Design review: a minibinder against a bacterial type I site-specific deoxyribonuclease

The target is a bacterial type I site-specific deoxyribonuclease, represented by this sequence: MSGKEAQARVKIDKLLLEANWRLVEERGKKPNVICEHRITKKRYSTDSMGDDFEKAKNGFVDYVFFDNSNKPIGVLEAKRESVNPLEAKEQARTYAQSLNVRHIFLSNGNVHYYWDLEEGNPQVITKFLSLEELGEAKKWNPNPSRL

The starting binder is: NSASDILPKLGFIYIITLAQFNMLSYYTPEEKRIAKEYKKQAKEKFKKAVKEFKEMKKKGVSEEEAEELLEKFRKEMRKLNKKAEKEKKKSRKS

The predicted pose of the binder on its target:
């Protein structure tokens, strides 16, 4: 992991914590985010997979989000700070489709997008959506001025 | 997307499934035994899915056939996760 990518991930982790995501176990609650940069040493535990697994493995999503039932609900693809996060759009779509999840974040640490694959296109955001905002709440949504 | 991309998707689903077993917090020896058993079952189903795709690829796989295999594999992994959680809950009631 490059130093510039690590800087972006520090900012992303902070924003995720501010949105009440758990990247580590907290007060008896399990983490609800899997982070690639925190599981890289787990490669030892998969050594018994053999050649078939190595050929099937092609890349990593940077973050996977889970609901309270431990079901995948979304993904985040991170880029280093100098890269437009939208460049990760199709890569993130592939990961989301693989897990059959609808919620995508794209971020370079400074610029962030939220994308609901079932509702439209990526939208700029200034803070990440919480688990409650993604999975549990029916969208109560007063009609904006465009109606 | 072509059917040739399904192996990375199968691998990704499998890796996430393994990570989810770790998130279930297997603390007791019985819980660790449960995790080990379901990881073994997930590995066997992953090997089977890879083999099935390789056989389909030899015969000319359509995009629809590849998507069906992916969905079948997702459902199998979800089922294993549910069974592991159920067995873990049962072990806690003793």

Every structure and binding effect described here is a computer prediction, not a measurement.

The first mutant combines L24M, F46L, R74H and R78L, and these mutations sharply lower predicted affinity. In the starting binder, L24 makes a backbone hydrogen bond to target K30, F46 rests on target F53, R74 hydrogen-bonds to the target backbone at Q97 and S98, and R78 lies against target K71. The mutant cannot be placed reliably, so no single loss can be blamed. The start remains the working design.

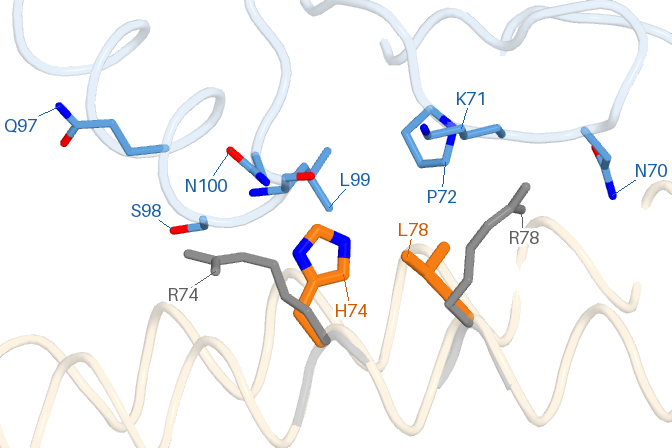
R74H and R78L laid onto the earlier pose near target K71, Q97 and S98, with old side chains gray, new ones orange and target residues blue. Each close-up shows one of several predicted models, with close polar atoms joined by dashes; some don't hold up in repeat predictions, and the text doesn't count them.

The I13A, A19I, Q20E and K54P mutant is predicted to bind far less avidly than the working design. Originally, I13 touches target S98, A19 meets target I34, Q20 lies on target F66 and P72, and K54 pairs with target D52. No dependable pose emerges. A proline within helix 2 is one plausible cause among several, and the set is dropped.

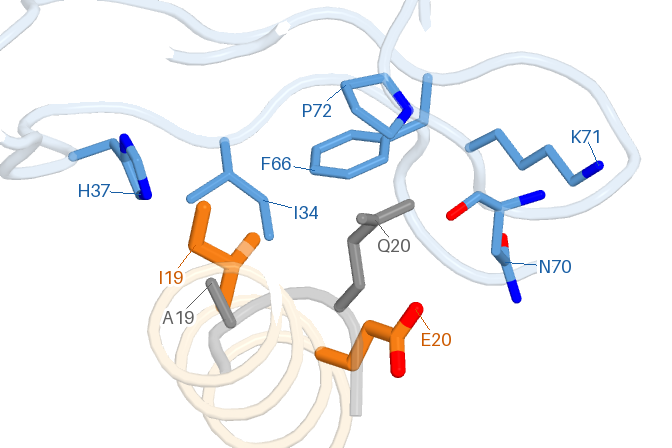
Q20E and A19I near target I34, F66, N70 and P72.

Modeling suggests that, with S25D, the binder roughly retains its affinity. The serine's contact with target K30 gives way to an aspartate near the like-charged target E25. New contacts, from binder R74 to target L99 and binder E85 to target N70, may offset that repulsion. The working design keeps S25.

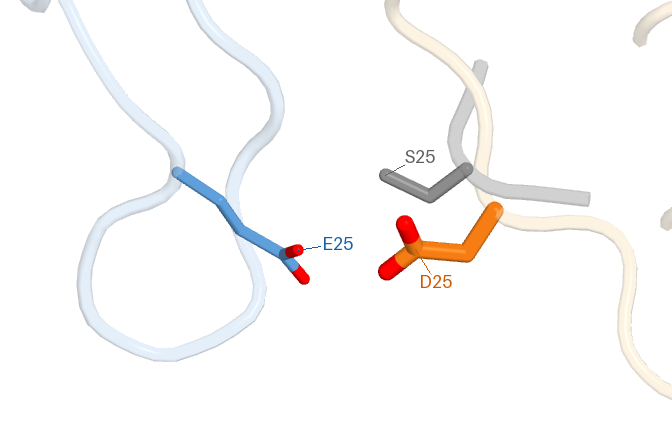
S25D near target E25, with the old binder laid onto the new pose.

If the binder takes S25A instead, it is expected to bind less strongly. Alanine loses the contact with target K30, but so does the tolerated aspartate, so that loss alone does not explain the result. The position may simply prefer a polar side chain. Serine stays.

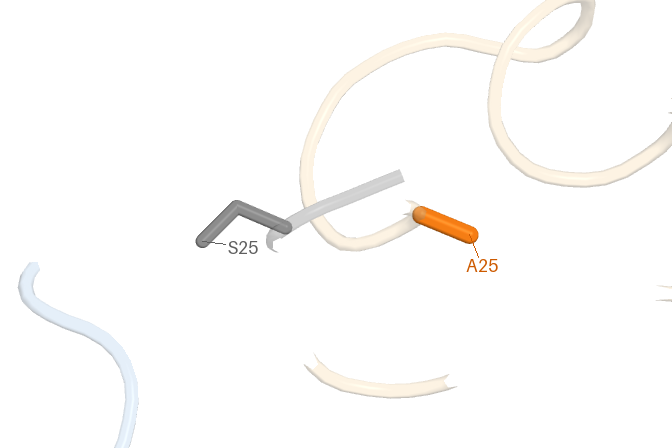
S25A, with the old binder laid onto the new pose and no target residue close enough to draw.

Here is what I15E does in the model: it raises affinity. On helix 1, the isoleucine lies against target F53 and K57, whereas the glutamate settles against target Y44 and F60. Its methylene groups can cover an aromatic surface while its tip stays polar, which may suit this mixed patch. I15E enters the working design.

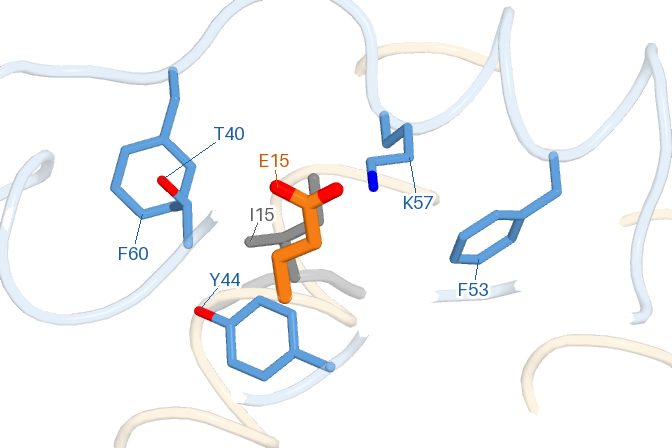
I15E among target Y44, F53, K57 and F60.

The K9R mutant is predicted to bind more avidly than the working design. Lysine merely touches target S98, while arginine hydrogen-bonds to it and reaches target T94, so its broader hydrogen-bonding head probably helps. The pose also shifts, bringing binder F12 and I16 onto target V64 and taking binder F46 off target F53. K9R is carried forward.

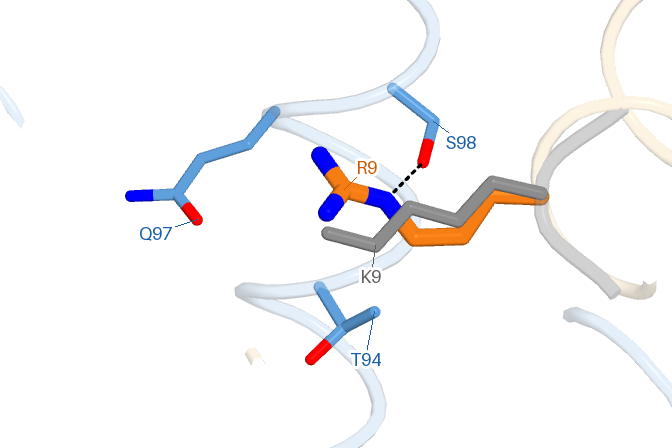
K9R beside target T94, Q97 and S98.

With R9N, E15M, K54L and R74F together, modeling suggests a large loss of affinity. The set replaces the side chains through which R9 hydrogen-bonds to target S98, E15 now bonds to target Y44, and R74 bonds to the target backbone. Binder K54 only grazes the surface. Losing those bonds could explain the result, but there is no reliable pose to inspect, and nothing is kept.

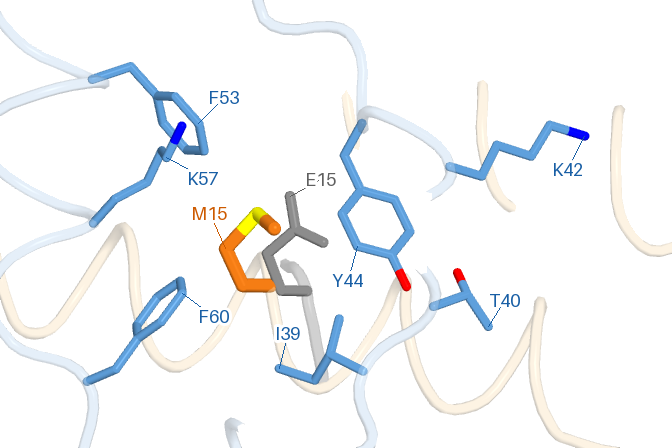
E15M near target I39, Y44 and F60.

If the binder carries K59A, it is expected to bind about as strongly as before. Neither lysine nor alanine at this helix 2 position holds a steady target contact, which fits the outcome, although binder F46 and K47 pick up target F53 and M49, respectively. K59 is retained.

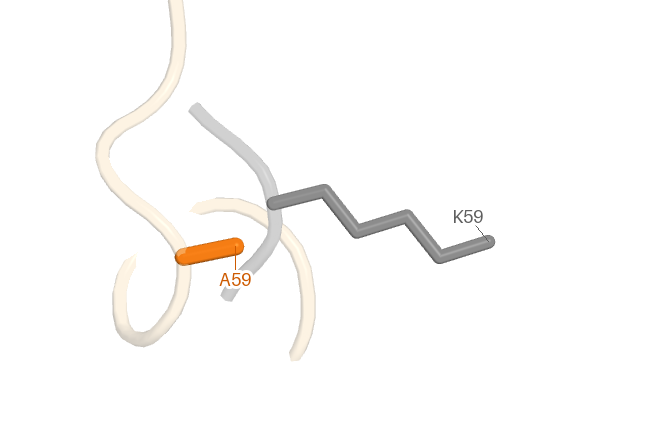
K59A, with no target residue close enough to draw.

Together, F12M, K43E, F46L and R74H greatly lower predicted affinity. Binder F12 nestles among target F60, V61, V64, Y95 and L99, and methionine keeps only Y95 and L99. In the shifted pose, E43 meets target Y44 and L46 meets target M49 and F53, but H74 lacks the arginine's backbone hydrogen bond. Poorer filling of the pocket may contribute, though it is not isolated here. The set is discarded.

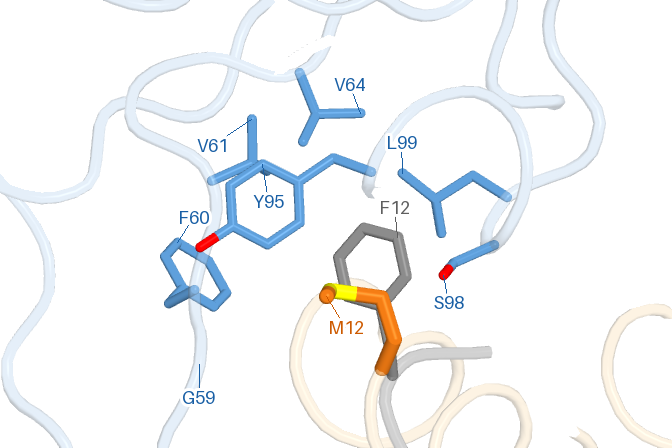
F12M among target F60, V61, V64, Y95 and L99.

The Y26W mutant is predicted to bind less avidly than the working design. This tyrosine, in the loop after helix 1, leans on target E25, while tryptophan finds no lasting contact. The pose moves and binder F12 slips off target V64, suggesting that the larger ring fits poorly. Y26 stays.

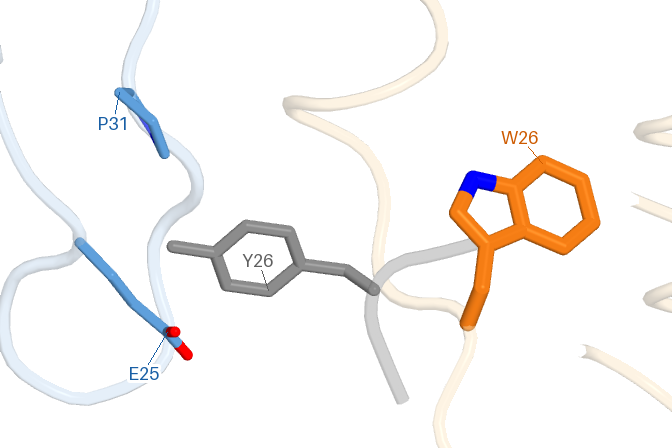
Y26W near target E25 and P31.

Modeling suggests that R78K leaves affinity about where it is. The helix 3 arginine sits near the like-charged target K71, whereas lysine makes no steady contact. Any relief may be balanced by the accompanying shift, in which binder R74 loses its hydrogen bond to the backbone of target S98. The mutation is not adopted.

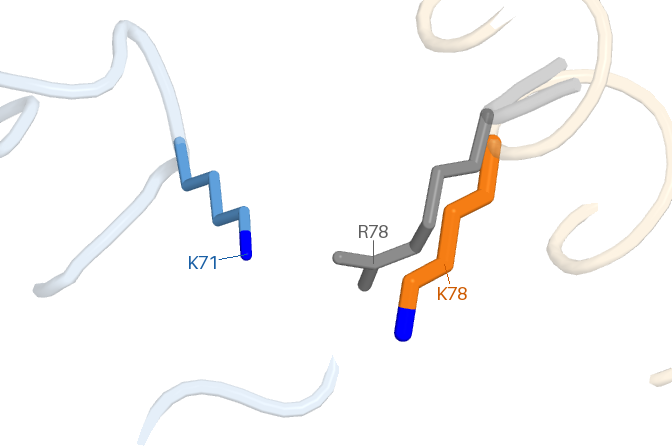
R78K beside target K71.

If the binder takes F12Q alone, it is expected to bind far less strongly. Glutamine still touches target Y95 and adds a hydrogen bond to target S98, but gives up target F60, V61, V64 and L99 as the pose shifts. A polar amide apparently cannot replace an aromatic ring in this hydrophobic pocket. F12 is kept.

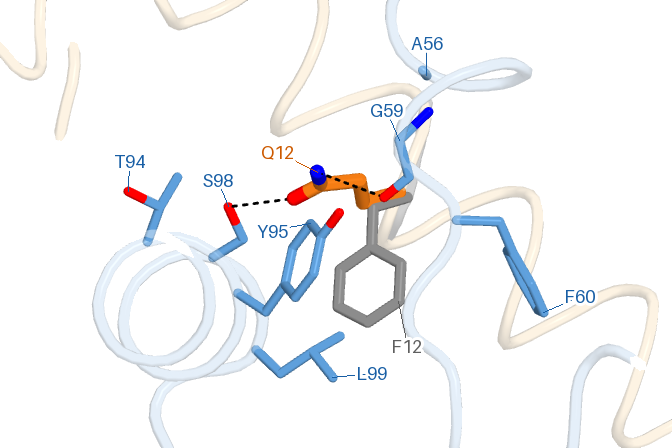
F12Q near target F60, Y95, S98 and L99.

Here is what F12V, Y14N, E15D and Y26F do together: they sharply lower predicted affinity. V12 falls short of target F60, V61 and V64, and neither N14 nor F26 holds a contact. D15 preserves the glutamate's interactions with target Y44 and F60. An underfilled pocket would fit the F12Q result, but the other mutations may share the blame. None is kept.

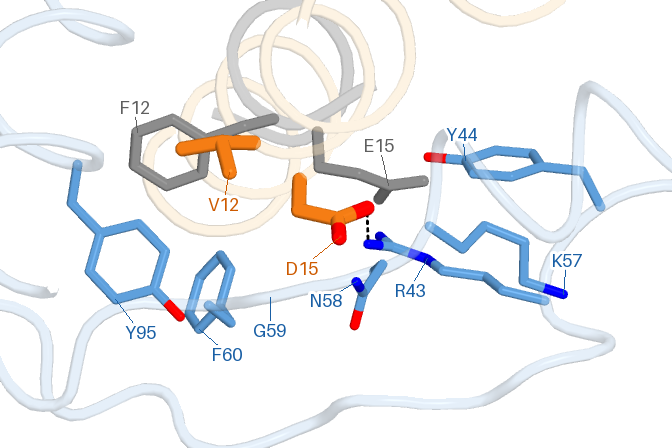
F12V and E15D near target Y44, F60 and Y95.

The P8L mutant is predicted to bind far less avidly than the working design. Proline, early in helix 1, only brushes target F60 and Y95. Leucine engages target K55 and A56, while binder R9 leaves target T94 and binder F12 leaves target V64. The extra bulk seems to push the helix out of position, and P8 stays.

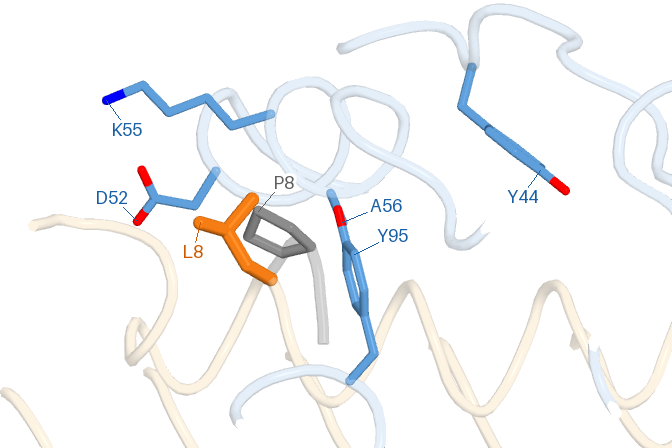
P8L near target K55, A56 and Y95.

Upon Y27K, K47F, K57R and R78E, modeling suggests that the binder roughly retains its affinity. It loses the hydrogen bonds from Y27 to target E25 and the backbone of target G28. In exchange, F47 meets target M49, R57 forms a salt bridge with target D52, and position 78 no longer sets a positive charge beside target K71. Gains and losses may cancel, and the working design is unchanged.

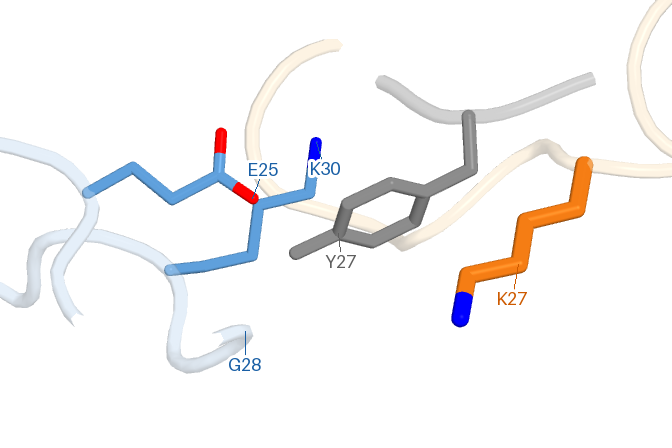
Y27K near target E25, G28 and K30.

If the binder takes I16V, N22D, M23L and R78N, it is expected to bind more strongly. V16 keeps target V64, F66 and L99 and adds P72. D22 forms a salt bridge with target K42, where asparagine had no steady partner. L23 keeps the methionine's contacts with target K30 and P31, adds target F66 and N70, and makes a backbone hydrogen bond to target K30. N78 removes the like charge near target K71. Closer fit and better charge pairing may both contribute, and all four mutations are carried forward without individual credit.

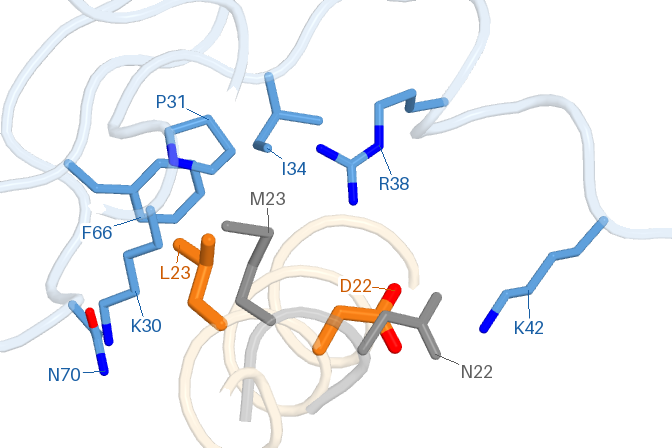
M23L and N22D near target K30, P31, K42 and F66.

On this new background, Y26W lowers predicted affinity. The tyrosine now hydrogen-bonds to target E25 and lies against target K30 and P31, and tryptophan keeps none of this. Neighboring binder residues L23 and Y27 also lose hydrogen bonds, so the larger ring probably unsettles the whole loop. Y26 is retained.

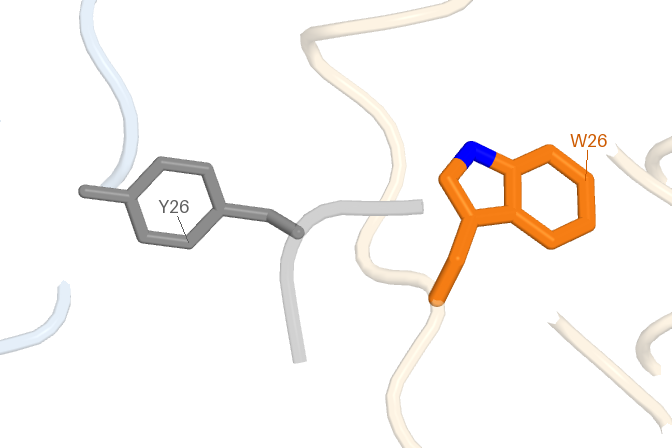
Y26W, with the old binder laid onto the new pose and no target residue close enough to draw.

The E85P mutant is predicted to bind less avidly than the working design. The glutamate only skims target S69 and N70, so little direct contact is lost. Proline more likely distorts helix 3, which could explain why binder V16 leaves target P72 and binder L23 leaves target N70. E85 stays.

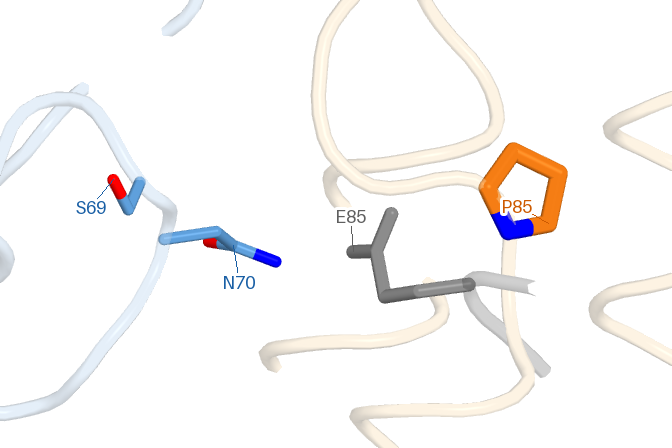
E85P near target S69 and N70.

The best design overall carries K9R, I15E, I16V, N22D, M23L and R78N, and is predicted to bind far better than the start, with a confidently modeled interface. Its sequence is: NSASDILPRLGFIYEVTLAQFDLLSYYTPEEKRIAKEYKKQAKEKFKKAVKEFKEMKKKGVSEEEAEELLEKFRKEMNKLNKKAEKEKKKSRKS

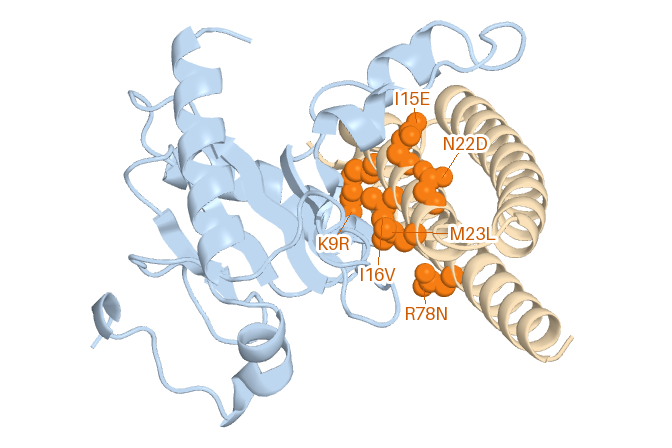
The final complex, with the target pale blue, the binder pale orange and side chains that differ from the start as orange spheres.

The predictions favor a binder whose first helix carries most of the interface. Position 12 calls for phenylalanine in the pocket formed by target F60, V61, V64, Y95 and L99. Aliphatic side chains at 16 and 23 extend the packing across target F66, alongside binder Q20. Around this core, arginine at 9 bonds to target S98 and glutamate at 15 to target Y44, each supported by a single mutation. Aspartate at 22, facing target K42, and a neutral residue at 78 are supported only as part of a group with V16 and L23. Tyrosine at 26 holds the loop against target E25, while binder F46, K54 and R74 add contacts from the other helices.

The predictions argue against a polar or smaller residue at binder position 12, leucine at 8, alanine at 25, tryptophan at 26 and new prolines within helices. They also suggest caution with R74, since every set that replaces it fares far worse, although it is never mutated alone.